A glutamate on a helix, with leucines on one side and an arginine close by, was the most distinctive residue of this site on a YkvA family protein from Thermomicrobia. The binder was a nanobody (VHH).

Target sequence: MARVRNLDYRGFYELLRDDLAGYRGEFDEVVLLAPDYFRLLTNLLEDARVPRQARLQIAAALAYFVAPYDVEPEEVYGPLGYLDDLFVCTHVVRELRAMLPTEVLEAAWEAEFDLEATTDAVYERTKQRLGERAAGALAYVGLS

Starting nanobody: EVQLVESGGGLVQAGGSLRLSCVASGIPIRRLLLAWYRQPPGNERDWVATIINDITIYADSVKGRFTVSRDNAKNTLYLQMNSLEPEDTATYYCWDSLRDIWGQGTLVTVSS

Here is the predicted structure of the unmutated complex.
Amino acid sequence: MARVRNLDYRGFYELLRDDLAGYRGEFDEVVLLAPDYFRLLTNLLEDARVPRQARLQIAAALAYFVAPYDVEPEEVYGPLGYLDDLFVCTHVVRELRAMLPTEVLEAAWEAEFDLEATTDAVYERTKQRLGERAAGALAYVGLS
Amino acid sequence: EVQLVESGGGLVQAGGSLRLSCVASGIPIRRLLLAWYRQPPGNERDWVATIINDITIYADSVKGRFTVSRDNAKNTLYLQMNSLEPEDTATYYCWDSLRDIWGQGTLVTVSS
């Protein structure tokens, strides 16, 4: 049973704390935003105002999030494993800004920090950290 | 325009306590994505703790000894450090990860 399937918003932060246990060294702070983006996307899937083509993109990003936990549990260890998830998620959220009213996106966002600025910052940092692998992450889920 | 200023560092004996402060200016502190880092002498910066949406997450080495809190009225982030060990000796920084803004740091020295 995949651990992510049973997580609520708070439980995802606790999973991240477990992944950080015993970790020594530098990690990218943006990985701590993974629960916020996971929650954003799941809230959007439940919102009747979200049209079908947007739902397909959201579902692809969520499938990317859960795949490592379902198939290879070793990949859920270590905080850097979330960089490509965040890149895919923020790519989708940036595309959704052209497809959805701002009100719909903001209603799904549960954090106090600004959605637009945070998404742009996370997108750029994860893209930079992934380098050439960024295109591969999008191609894997059918978003390229 | 967004500035972070740490204070409260000093010399303390092993087993002692200190409380560090990080005062934010230019924006309400609850809108910042803040973390505490530390840099031991001659070493790289290590993550200590993060506060996100009032959820606090700690490095394993400080869990149970350090507590992060935030006072929105004073625009200040705190790090309460208890049961200090010589290995906690470092310059402590607060960091706004969204804007990549660091404070100047405050030195904590824990003597045996």

All structures and outcomes here were computed, so they are plausible predictions that no measurement has verified. Numbering runs sequentially along each chain, not by an antibody scheme.

At the start, that glutamate, target Glu29, was hydrogen bonded to binder Tyr37 and Thr50, while Trp95 and Ser97 lay against it. Nearby, binder Leu33 and Ile52 covered a hydrophobic patch formed by the target's Leu32, Leu33 and Phe113. Each mutant was compared with the reference, meaning the best design up to that point.

## Mutant 1: positions 33, 35 and 50

Phenylalanine in place of Leu33 and tyrosine in place of both Ala35 and Thr50 made a far poorer predicted binder than the reference. Binder Leu33 had rested on the hydrophobic patch, Ala35 had grazed target Glu29, and Thr50 had hydrogen bonded to it. No reliable pose emerged, perhaps because the rings crowded the centre of the interface.

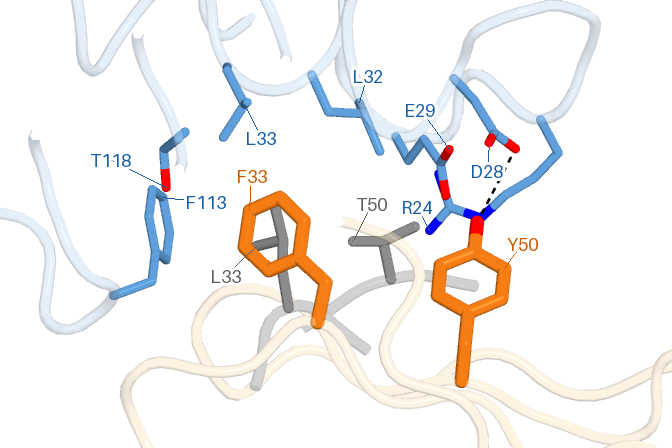
Phenylalanine in place of Leu33 and tyrosine in place of Thr50, with old side chains gray, new ones orange, and target residues, including Glu29, Leu32 and Phe113, blue. The close-ups each come from a single predicted structure, whose polar contacts are dashed; only those that persist from model to model count as bonds in the text.

## Mutant 2: position 33

Predicted binding, given valine in place of Leu33 in CDR1, dropped sharply. The leucine had touched target Leu33 and Phe113, and the mutant could not be placed with confidence. Valine is shorter and branches next to the backbone, which suggests that this position needed reach and shape as well as hydrophobicity.

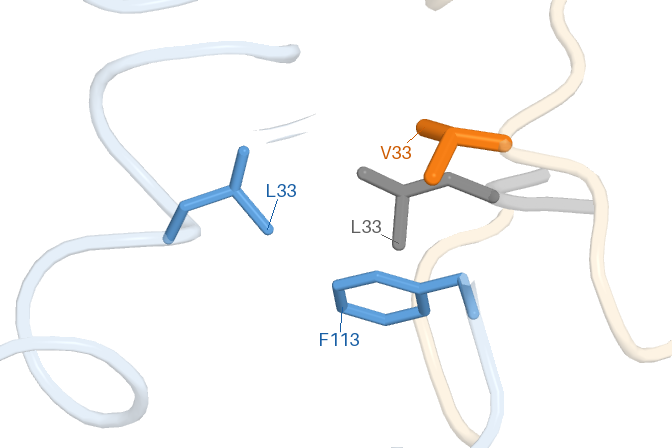
Valine in place of binder Leu33, beside target Leu33 and Phe113.

## Mutant 3: positions 30, 95 and 98

With leucine in place of Arg30, tyrosine in place of Trp95 and aspartate in place of Leu98, the nanobody was expected to bind far worse. The original residues had met target Glu112, Glu29 and Thr118, respectively. Losing a positive charge and adding a negative one may have suited this acidic surface badly, though no dependable pose showed it.

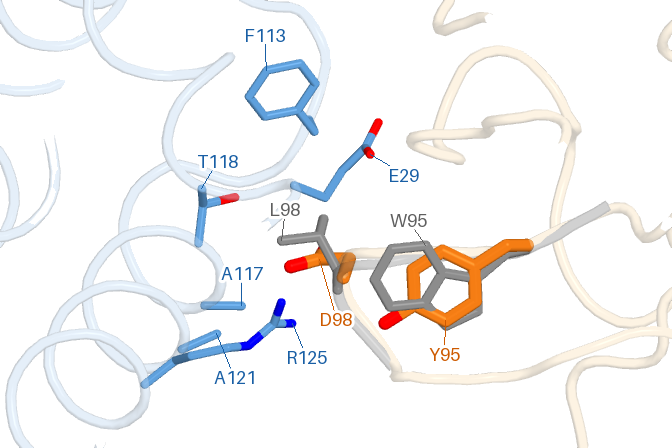
Aspartate in place of Leu98 and tyrosine in place of Trp95, overlaid on the earlier pose near target Glu29 and Thr118.

## Mutant 4: positions 33, 52 and 55

Serine in place of Leu33, valine in place of Ile52 and methionine in place of Ile55 gave a much weaker modelled binder. The replaced residues had covered the hydrophobic patch and target Tyr13. The mutant's placement was uncertain, possibly because the shorter side chains at 33 and 52 left the patch exposed.

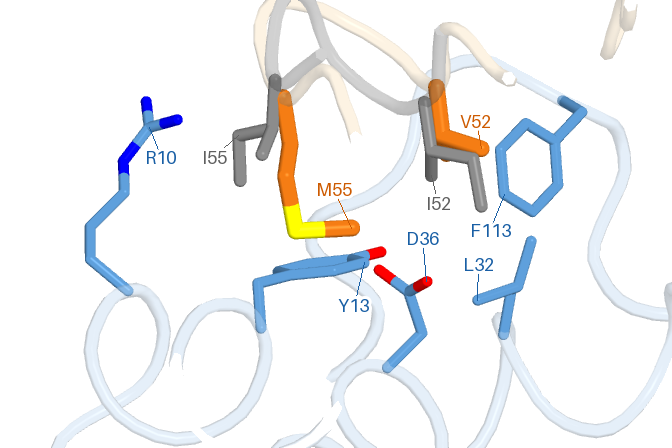
Valine in place of Ile52 and methionine in place of Ile55, overlaid on the earlier pose near target Tyr13, Leu32 and Phe113.

## Mutant 5: positions 31, 55 and 98

Computed binding, given proline in place of Arg31, leucine in place of Ile55 and tyrosine in place of Leu98, fell steeply. Arg31 had only brushed target Phe113, while Ile55 and Leu98 had rested on target Tyr13 and Thr118. No convincing complex formed, and these modest contacts did not explain why.

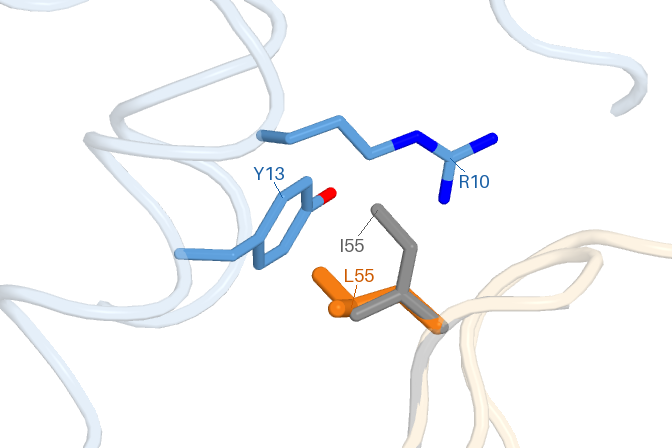
Leucine in place of Ile55, overlaid on the earlier pose near target Arg10 and Tyr13.

## Mutant 6: position 95

With arginine in place of Trp95 in CDR3, the nanobody was predicted to bind better, and it became the reference. Tryptophan had merely leaned on target Glu29, whereas arginine formed a salt bridge with it. Binder Ser97 also gained a hydrogen bond to Glu29, and binder Leu33 shifted its contact from target Leu33 to the glutamate. Pairing the carboxylate apparently outweighed the repulsion from nearby target Arg125.

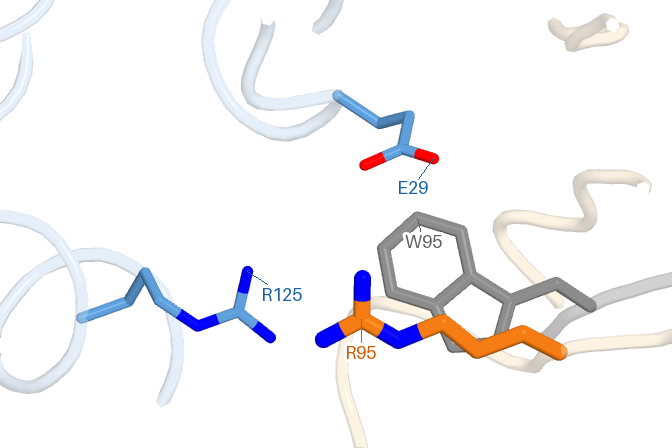
Arginine in place of Trp95, with target Glu29 and Arg125.

## Mutant 7: positions 31, 55 and 57

Lysine in place of Arg31, arginine in place of Ile55 and tyrosine in place of Ile57 made a better predicted binder, and all were carried forward. In CDR2, position 55 traded contact with target Tyr13 for a salt bridge to Asp36 and a hydrogen bond to the Leu32 backbone, despite lying against the like-charged Arg17. Position 57 kept target Leu32 and exchanged Arg17 for Leu20, a natural partner for a ring. Lys31 stayed peripheral, so CDR2 seemed the likelier source of the gain, although no mutation was tested alone.

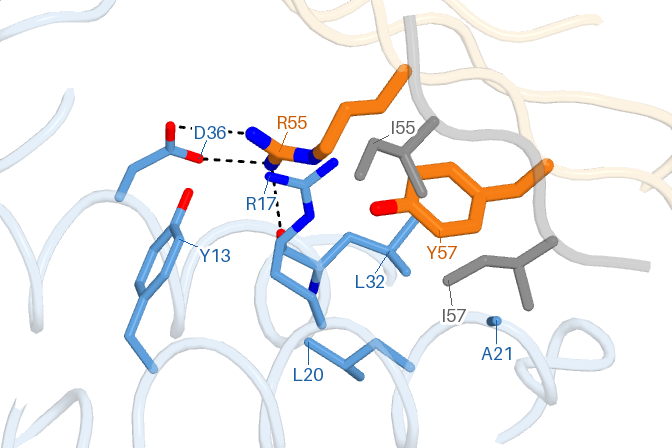
Arginine in place of Ile55 and tyrosine in place of Ile57, with target Arg17, Leu20, Leu32 and Asp36.

## Mutant 8: positions 31, 33 and 97

Modelled binding, given tyrosine in place of both Lys31 and Leu33 and arginine in place of Ser97, dropped greatly. Tyr31 remained marginal, Tyr33 hydrogen bonded to the backbone of target Glu29, and Arg97 paired with target Asp28. However, the hydrogen bonds from binder Tyr37 and Ser97 to Glu29 disappeared, and framework Trp47 lost target Tyr23 and Gly25. The larger side chains may have displaced more than they added.

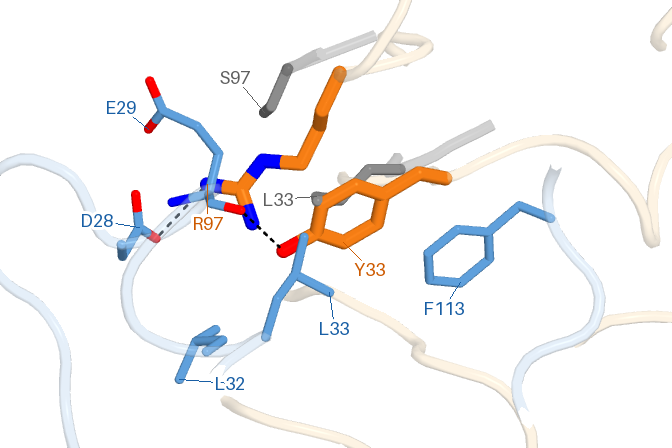
Arginine in place of Ser97 and tyrosine in place of Leu33, with target Asp28, Glu29 and Phe113.

## Mutant 9: positions 31, 99 and 100

With proline in place of Lys31, histidine in place of Arg99 and asparagine in place of Asp100, the nanobody was expected to bind much worse. None of these positions more than grazed the target, before or after. Binder Thr50 lost its hydrogen bond to target Glu29, hinting at an indirect effect of loop shape, but the contacts explained little.

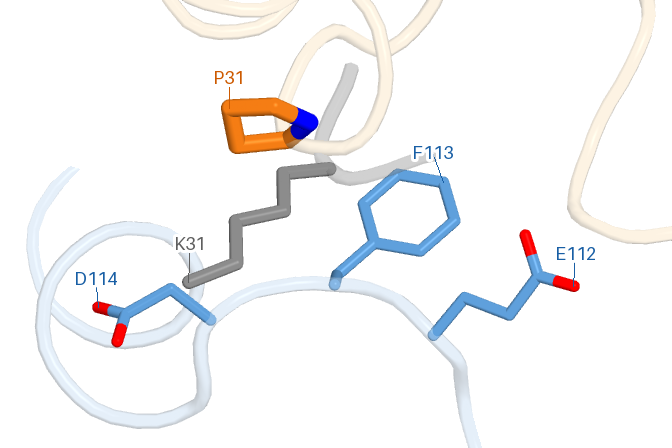
Proline in place of Lys31, near target Glu112, Phe113 and Asp114.

## Mutant 10: positions 53, 97 and 98

Aspartate in place of Asn53, leucine in place of Ser97 and phenylalanine in place of Leu98 left predicted binding about level with the reference, which was retained. Phe98 reached target Leu33 and Val122, but Asp53 sat near the target's acidic Asp36 and Glu112, and binder positions 50 and 97 lost their hydrogen bonds to Glu29. Hydrophobic gains and polar losses may have cancelled.

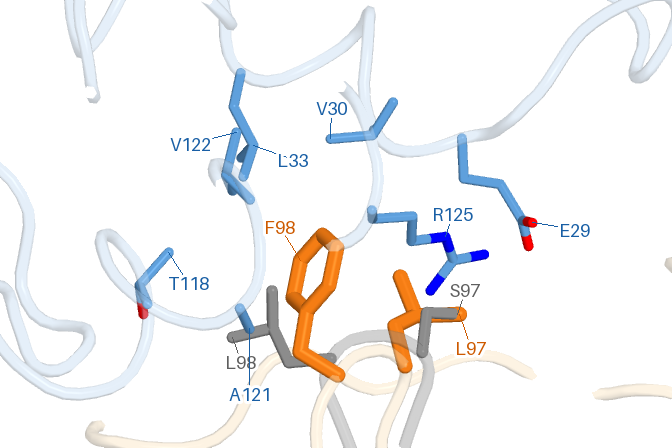
Phenylalanine in place of Leu98 and leucine in place of Ser97, with target Glu29, Leu33, Val122 and Arg125.

## Mutant 11: positions 53, 55 and 57

Computed binding, given aspartate in place of Asn53, leucine in place of Arg55 and lysine in place of Tyr57, fell far below the reference. There was no trustworthy pose. Leucine could not preserve the salt bridge to target Asp36, and lysine was probably a poor substitute for a ring against target Leu20 and Leu32.

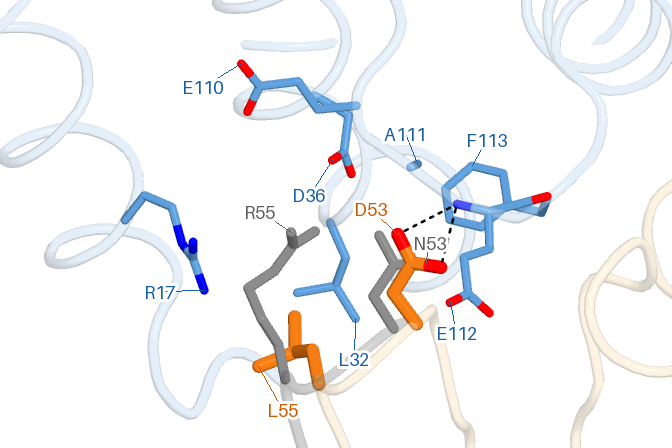
Aspartate in place of Asn53 and leucine in place of Arg55, with target Arg17, Asp36 and Glu112.

## Mutant 12: positions 57, 95 and 99

With arginine in place of Tyr57, methionine in place of Arg95 and threonine in place of Arg99, the nanobody was predicted to bind far worse and found no clear placement. Arg99 had scarcely touched the target, so the likelier costs were losing the Glu29 salt bridge and putting a charge against target Leu20 and Leu32.

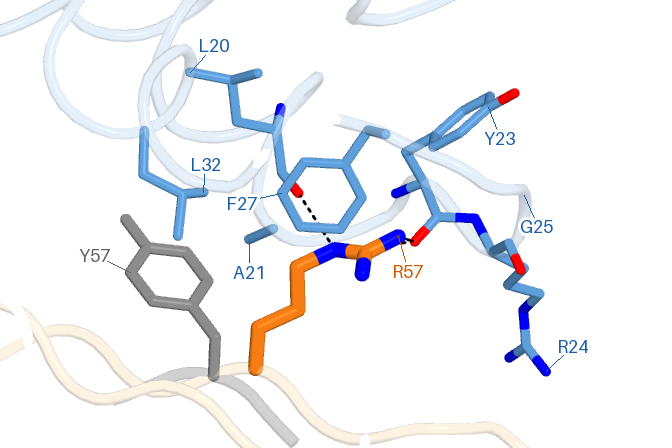
Arginine in place of Tyr57, near target Leu20, Tyr23 and Leu32.

## Mutant 13: positions 35, 53 and 97

Glutamate in place of Ala35, leucine in place of Asn53 and lysine in place of Ser97 yielded a far poorer modelled binder, without a reliable pose. Asn53 had hydrogen bonded to the backbone of target Glu112, and Ser97 to Glu29. Because Ala35 lay beside target Glu29, an acid there may have been repelled, though its share was not isolated.

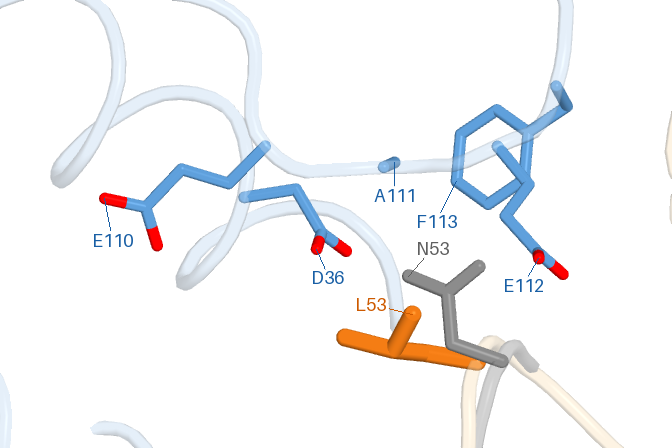
Leucine in place of Asn53, overlaid on the earlier pose near target Ala111 and Glu112.

## Mutant 14: positions 31, 32 and 98

Expected binding, given arginine in place of Lys31, phenylalanine in place of Leu32 and arginine in place of Leu98, dropped heavily. The CDR1 residues had only skimmed the target, but Leu98 had sat on target Thr118 and Ala121, its backbone bonded to Arg125. A positive charge there might have repelled Arg125, though the pose was too uncertain to tell.

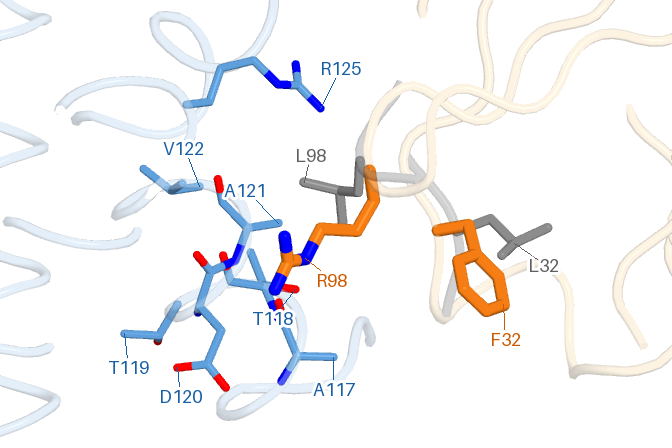
Arginine in place of Leu98 and phenylalanine in place of Leu32, overlaid on the earlier pose near target Thr118, Ala121 and Arg125.

## Mutant 15: positions 35, 50 and 57

With glycine in place of Ala35, arginine in place of Thr50 and tryptophan in place of Tyr57, the nanobody was computed to bind much worse. Arg50 paired with target Asp28 but gave up threonine's contacts with Glu29 and Leu32, and Gly35 made no lasting contact. Trp57 bonded to the target backbone at Leu20 and Ala21, while binder Trp47 lost target Tyr23 and Gly25. As in mutant 8, reaching Asp28 apparently did not repay a looser hold on Glu29.

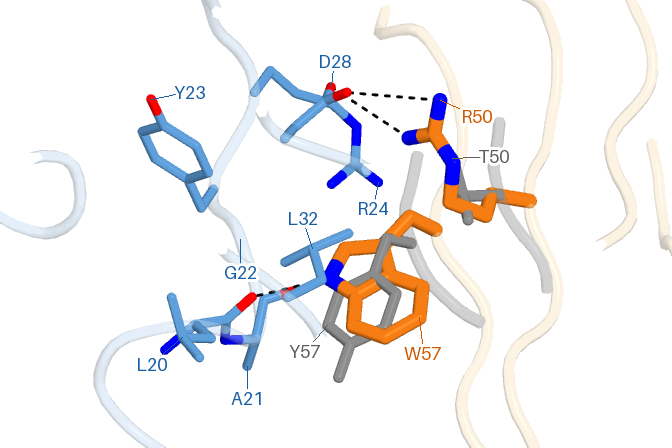
Tryptophan in place of Tyr57 and arginine in place of Thr50, with target Leu20, Ala21, Asp28 and Leu32.

## Mutant 16: positions 33, 53 and 97

Methionine in place of Leu33, glycine in place of Asn53 and valine in place of Ser97 made a better predicted binder, which became the reference. Where leucine had touched only target Leu33, methionine spanned Glu29, Leu32 and Leu33, perhaps because it offered reach without a rigid ring. Gly53 gave up the bond to the target Glu112 backbone. Val97 lost serine's hydrogen bond to Glu29 but stayed against it, and binder Trp47 gained such a bond. The credit belonged to the combination.

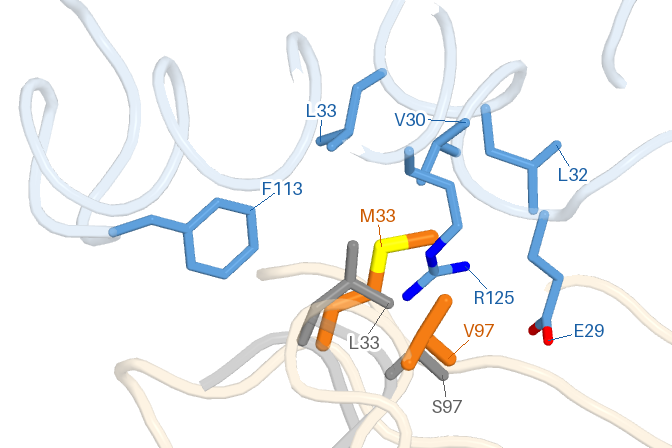
Methionine in place of Leu33 and valine in place of Ser97, with target Glu29, Leu32, Leu33 and Arg125.

## Mutant 17: positions 31, 97 and 98

Predicted binding, given isoleucine in place of Lys31, glutamine in place of Val97 and glutamate in place of Leu98, fell sharply, and no credible pose remained. Lys31 had been peripheral, whereas Val97 and Leu98 had lain on target Glu29 and Thr118 with their backbones bonded to Arg125. Polar replacements may have undone that packing.

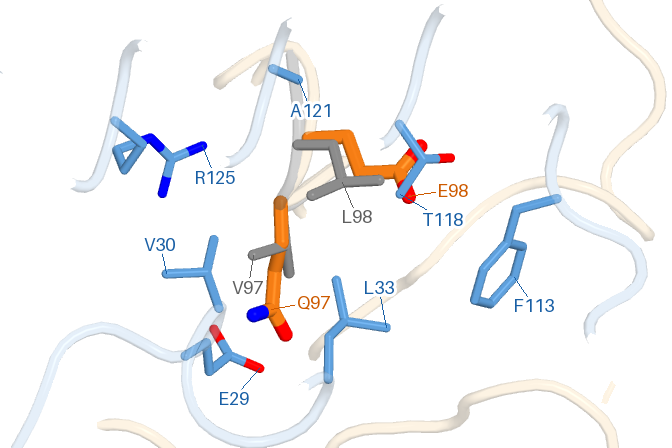
Glutamate in place of Leu98 and glutamine in place of Val97, overlaid on the earlier pose near target Glu29, Thr118 and Arg125.

## What the predictions favored

The best design was mutant 16, which carried Lys31, Met33, Gly53, Arg55, Tyr57, Arg95 and Val97. It had a confidently modelled interface and was predicted to bind far better than the starting nanobody.

Final sequence: EVQLVESGGGLVQAGGSLRLSCVASGIPIRKLMLAWYRQPPGNERDWVATIIGDRTYYADSVKGRFTVSRDNAKNTLYLQMNSLEPEDTATYYCRDVLRDIWGQGTLVTVSS

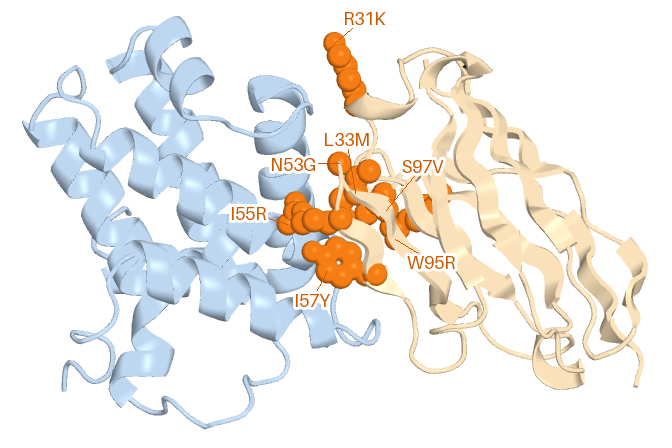
The whole final complex, with the target pale blue, the binder pale orange and side chains that differ from the start as orange spheres.

Above all, the predictions favored surrounding target Glu29, with a salt bridge from binder Arg95 and hydrogen bonds from Tyr37, Trp47 and Thr50. Arg95 was the only improvement shown in isolation. Around that centre they favored a flexible hydrophobic side chain at binder position 33, with Ile52 beside it on the hydrophobic patch, an arginine at 55 facing target Asp36, and a tyrosine at 57 over target Leu20 and Leu32. In CDR3, a compact uncharged residue at 97 and a hydrophobic one at 98 fitted best, with their backbones bonded to target Arg125.

The predictions disfavored valine at binder position 33. With less certainty, because the mutations came in groups, they also disfavored serine or rings at 33, proline at 31, large residues at 35 or 50, charges at 57, 97 or 98, and reaching for target Asp28 at the expense of Glu29.